Client: The target is a bacterial 3-oxoacyl-[acyl-carrier-protein] reductase, and the binder is a nanobody.
Target sequence: MFRLDGKVALVTGGTRGIGRSCSELLAQAGARVVMAYRGNAEAAQEAVAAIEAAGGQAEAVQLDVADGAAVDAVIKDVTKRLGGLDILVNNAGIARDQLLLRVKQDEIDQTFATNVAGAIYCAKAAIRPMMRAKAGRIINLSSVVGETGNPGQVVYSASKAALLGLTKTLAREYASRGITVNAVAPGYIDTDMTSSLSDEIKEGIVSSTPLGRVGRPEEVAAAVLFLASDEAGYVTGQTIRVNGGMYV
Starting binder sequence: QVQLQESGGGLVQAGGSLRLSCAASGRTSSILEIGWFRQAPGTEREFVAAISWSDGDSYYADSVKGRFTISIDKAKNTVYLQMNSLKPEDTAVYYCAALARIFEYFRKLYWGQGTQVTVSS
All the structures and binding effects discussed here are computed, not measured, and could be wrong. The first substitution is Y105F, in CDR3. What does it do?

Consultant: Predicted binding is essentially unchanged, so the starting design remains the incumbent. Binder residues are counted straight along the chain, not by an antibody scheme. In the model, the side chain of Tyr105 hydrogen-bonds to the target's Gly93 backbone and rests against Gly93, Ile94 and Tyr156, while its own backbone bonds to target Gln153. Phe105 has no reliably modelled position, so its contacts can't be compared. As Phe keeps the aromatic ring and loses only the hydroxyl, that hydroxyl is probably not essential.

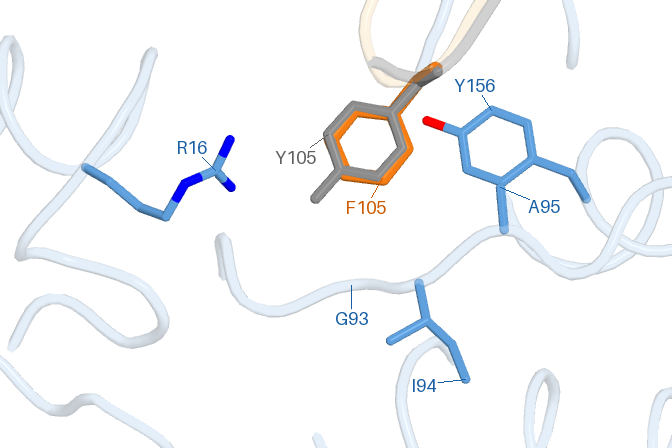
Close-up of Y105F, with the old side chain in gray, the new one in orange and target residues including Gly93, Ile94 and Tyr156 in blue. These views use one predicted model apiece and draw its polar contacts as dashes; the text goes by what most predictions agree on, which may be fewer bonds.

Client: Next to it in CDR3 is Phe106. What about F106H?

Consultant: This mutant is predicted to be tolerated, scoring level with the incumbent, which stays as it is. Phe106 sits against target residues Val144, Val145, Gly187 and Tyr188. His106 keeps only Tyr188 from that group, but its side chain gains a hydrogen bond to the Gly187 backbone. That polar contact may offset the lost greasy ones, since His is also a flat aromatic residue.

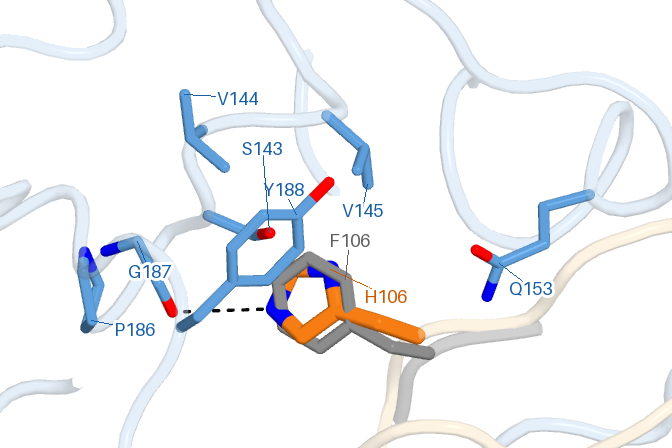
Close-up of F106H, with target residues Val144, Val145, Gly187 and Tyr188.

Client: And F103I, also in CDR3?

Consultant: It scores above the incumbent and is carried forward. Phe103 touches Tyr188, Leu197 and Val214 of the target. Ile103 keeps all three and adds Ile189 and Asp190. Nearby, the binder's Glu104 gains a hydrogen bond to target Thr191, though Tyr105 loses its contact with Ile94. A smaller, aliphatic side chain seems to suit this mostly greasy patch.

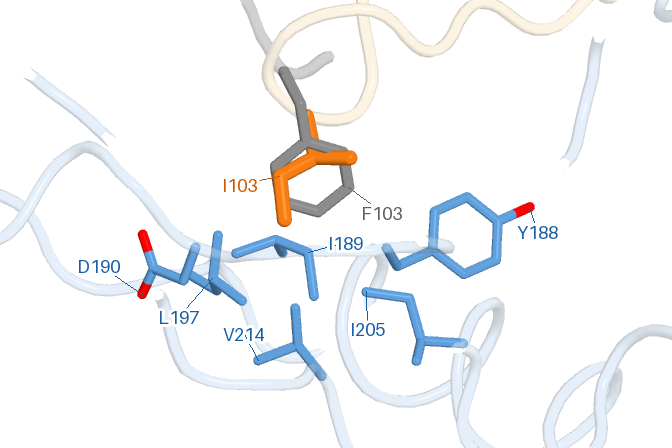
Close-up of F103I, with target residues Tyr188, Ile189, Asp190, Leu197 and Val214.

Client: With Ile103 in place, the next mutant is F106I. How does it fare?

Consultant: It is predicted to be severely damaging, and the incumbent stays. Phe106 again starts out against Val144, Val145, Gly187 and Tyr188, whereas Ile106 can't be placed with confidence. Ile is greasy too, so greasiness alone appears not to be enough here. His was tolerated at this position, which suggests that an aromatic ring matters.

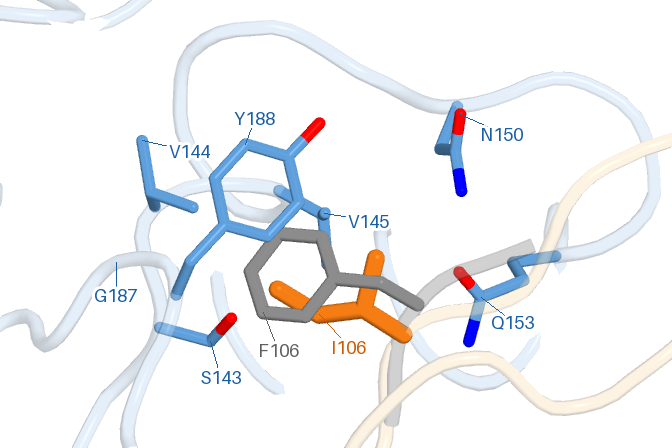
Close-up of F106I, with target residues Val144, Val145, Gly187 and Tyr188.

Client: What happens in CDR2 with D57L?

Consultant: Predicted binding is reduced, so Asp57 is kept. Its side chain forms salt bridges with the target's Arg102 and Lys104, and its backbone hydrogen-bonds to Arg102. Leu57 merely grazes Lys104. The likely reason is charge: an uncharged side chain cannot pair with two positive ones.

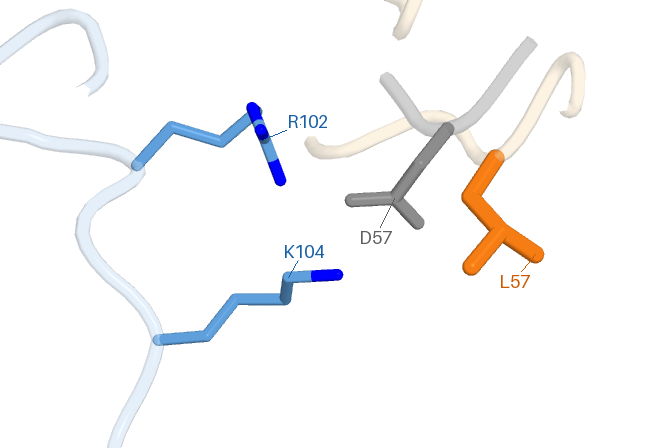
Close-up of D57L, with target residues Arg102 and Lys104.

Client: Back in CDR3, what about R107E?

Consultant: The modelled interaction gets much weaker, and the substitution is dropped. Arg107 pairs with target Asp97, touches Gln153, and makes backbone hydrogen bonds to Asn150 and Gln153. Glu107 has no dependable modelled position. It reverses the charge near Asp97, so repulsion between the two acids is a plausible cause.

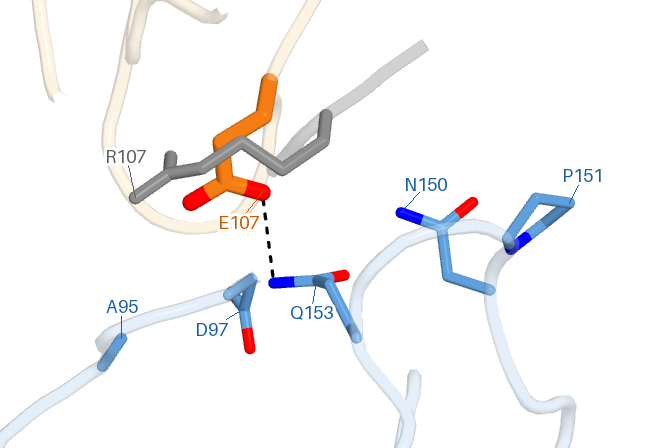
Close-up of R107E, with target residues Asp97, Asn150 and Gln153.

Client: The next mutant has two substitutions together: A50V in CDR2 and I103L in CDR3. What is the outcome?

Consultant: The pair scores above the incumbent and replaces it. Val50 still rests on target Arg102, as Ala50 did. Leu103 keeps Tyr188 and Leu197 but gives up Ile189, Asp190 and Val214. Elsewhere, Ile102 picks up target Ile201 and Tyr105 regains Ile94. The contacts don't clearly explain the gain, and since the two changes arrive together, neither can be credited with it.

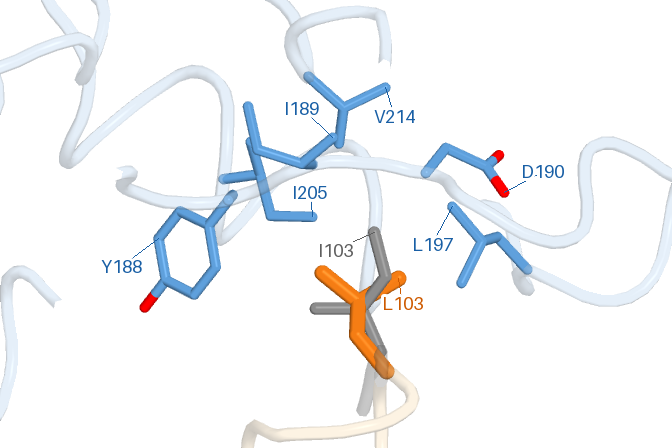
Close-up of I103L, with target residues Tyr188, Ile189, Asp190, Leu197 and Val214.

Client: Now L103F, which puts the original Phe back while keeping Val50?

Consultant: Predicted binding is weaker, and Leu103 stays. Phe103 actually touches more of the target than Leu103 does: besides Tyr188 and Leu197, it reaches Ile189, Asp190, Ile205 and Val214. Against that, Ile102 loses Ile201. More contacts evidently don't mean a better prediction here. Together with F103I, this result suggests that the bulky ring suits the patch less well than an aliphatic side chain.

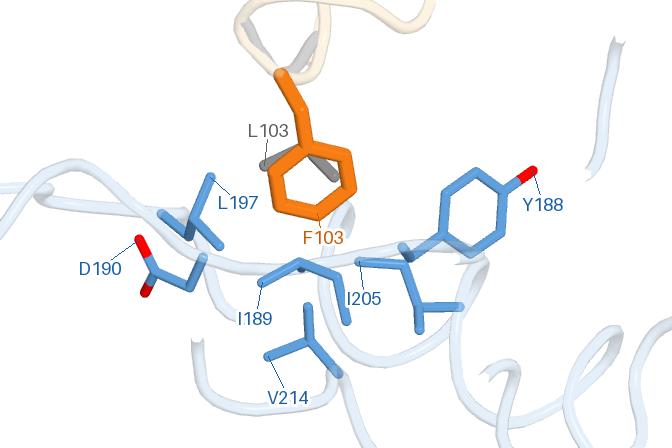
Close-up of L103F, with target residues Tyr188, Ile189, Leu197, Ile205 and Val214.

Client: Another double mutant in CDR3: R107H with L109N?

Consultant: It is predicted to be strongly damaging, so the incumbent is unchanged. Arg107 has its salt bridge to Asp97 and its backbone bonds to Asn150 and Gln153, while Leu109 sits against target Leu99. Neither His107 nor Asn109 is placed reliably. Swapping greasy Leu109 for polar Asn may hurt beside Leu99, but the test can't separate the two substitutions.

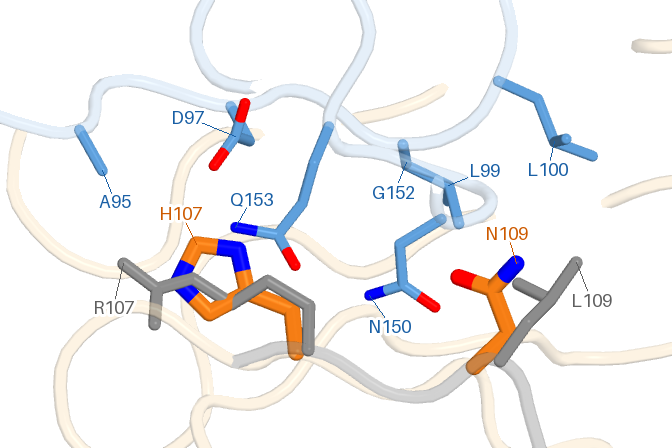
Close-up of R107H and L109N, with target residues Asp97, Leu99, Asn150 and Gln153.

Client: What does Y105I do?

Consultant: It scores far below the incumbent, which keeps Tyr105. Ile105 retains the backbone bond to Gln153 and a contact with Tyr156, but loses the side-chain bond to the Gly93 backbone and the contacts with Ile94 and Ala95. Because Phe was tolerated here without the hydroxyl, the missing aromatic ring is the likelier problem.

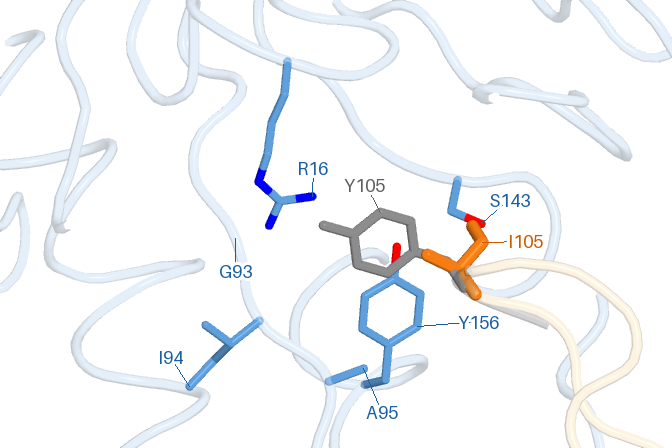
Close-up of Y105I, with target residues Gly93, Ile94, Ala95 and Tyr156.

Client: And Y59W in CDR2?

Consultant: The modelled interaction gets weaker, and Tyr59 remains. Both Tyr59 and Trp59 rest on the target's Leu101, so the direct contact looks the same. The only other recorded difference is that Tyr105 loses Ile94. Trp's extra bulk may be unwelcome, but the contacts don't settle it.

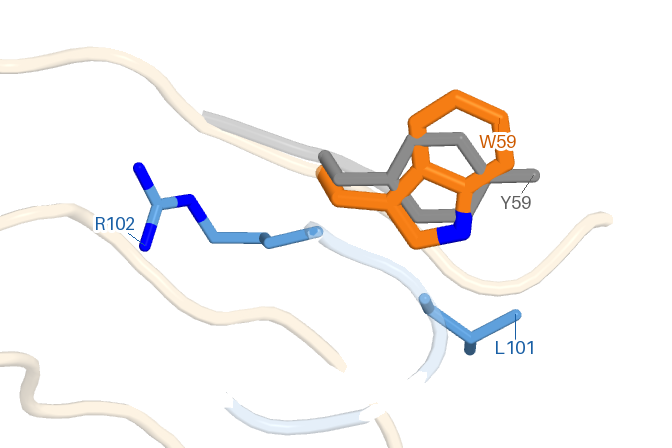
Close-up of Y59W, with target residues Leu101 and Arg102.

Client: What if Y59I is combined with Y110H, at the end of CDR3?

Consultant: Predicted binding stays about the same, so the incumbent is retained. Ile59 keeps Leu101 and adds Arg102. Tyr110 only brushes target Ile201, and His110 has no steady contact at all, so little is at stake there. The pair is tolerated together, which doesn't prove that each substitution is neutral alone.

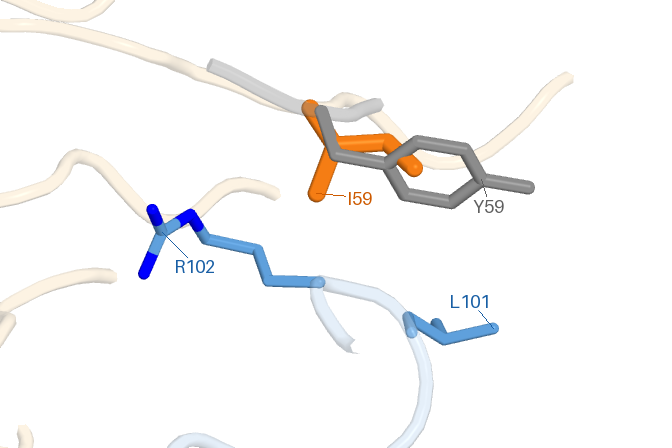
Close-up of Y59I, with target residues Leu101 and Arg102.

Client: Position 107 again, this time with R107A?

Consultant: This substitution is predicted to be advantageous and becomes part of the incumbent. Ala107 gives up the salt bridge with Asp97 but keeps the backbone hydrogen bonds to Asn150 and Gln153, along with contact with Gln153. The binder's Arg101 now pairs with Asp97, and Gln3 gains a hydrogen bond to target Glu200. Arg101 may therefore make up for the lost charge pairing.

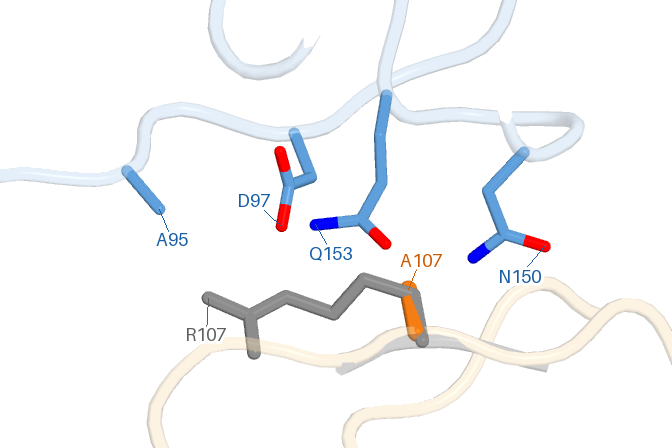
Close-up of R107A, with target residues Asp97, Asn150 and Gln153.

Client: And E33D, in CDR1?

Consultant: Predicted binding is unchanged, and Glu33 stays. Asp33 preserves the salt bridge with target Arg102, the side-chain bond to the Leu99 backbone, and contact with Gln98 and Leu99. Contacts made by Gln3, Phe37 and Leu109 elsewhere drop out, without a visible penalty. Keeping the negative charge probably matters more than the side chain's length.

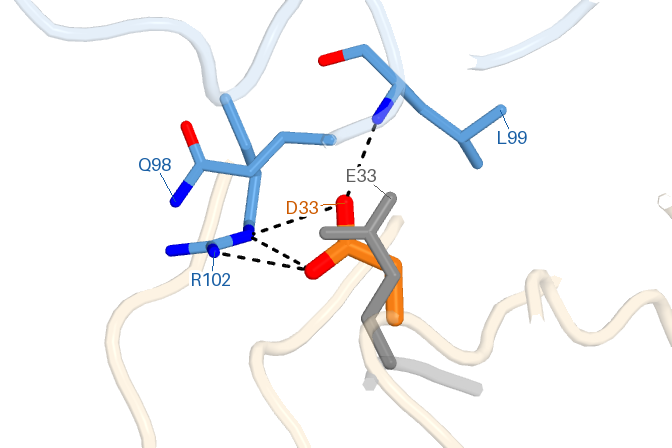
Close-up of E33D, with target residues Gln98, Leu99 and Arg102.

Client: Which design comes out on top?

Consultant: The best is the incumbent with A50V, F103L and R107A, whose predicted binding is far stronger than that of the starting design.
Best binder sequence: QVQLQESGGGLVQAGGSLRLSCAASGRTSSILEIGWFRQAPGTEREFVAVISWSDGDSYYADSVKGRFTISIDKAKNTVYLQMNSLKPEDTAVYYCAALARILEYFAKLYWGQGTQVTVSS

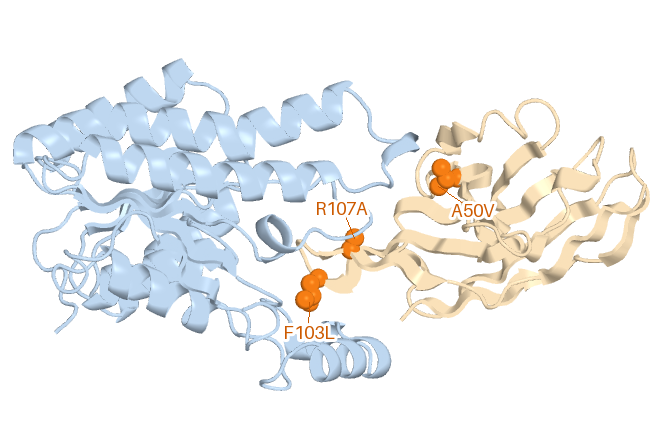
The whole complex, with the target in pale blue, the binder in pale orange and the side chains that differ from the start as orange spheres.

Client: So what does this target want from a binder?

Consultant: The predictions favor a CDR3 that carries most of the interface, backed by acidic residues in CDR1 and CDR2. Position 105 needs an aromatic side chain, Tyr or Phe, near Gly93, Ile94 and Tyr156. Position 106 also favors an aromatic, Phe or His, beside Gly187 and Tyr188. Ile is strongly disfavored at both. Position 103 prefers an aliphatic residue to Phe against Tyr188 and Leu197, though Leu's edge over Ile is unproven because A50V came with it.

At position 107, small Ala does better than Arg, and Glu near Asp97 should be avoided. His107 was tested only alongside L109N, so that failure has no clear owner. Acidic residues suit the positive patch of Arg102 and Lys104: Asp at 57, where Leu is worse, and Glu or Asp at 33. At position 59, Tyr is preferable to Trp, while Ile appears acceptable but was tested only with Y110H. Finally, a longer list of contacts is no guarantee of stronger predicted binding, as Phe103 shows.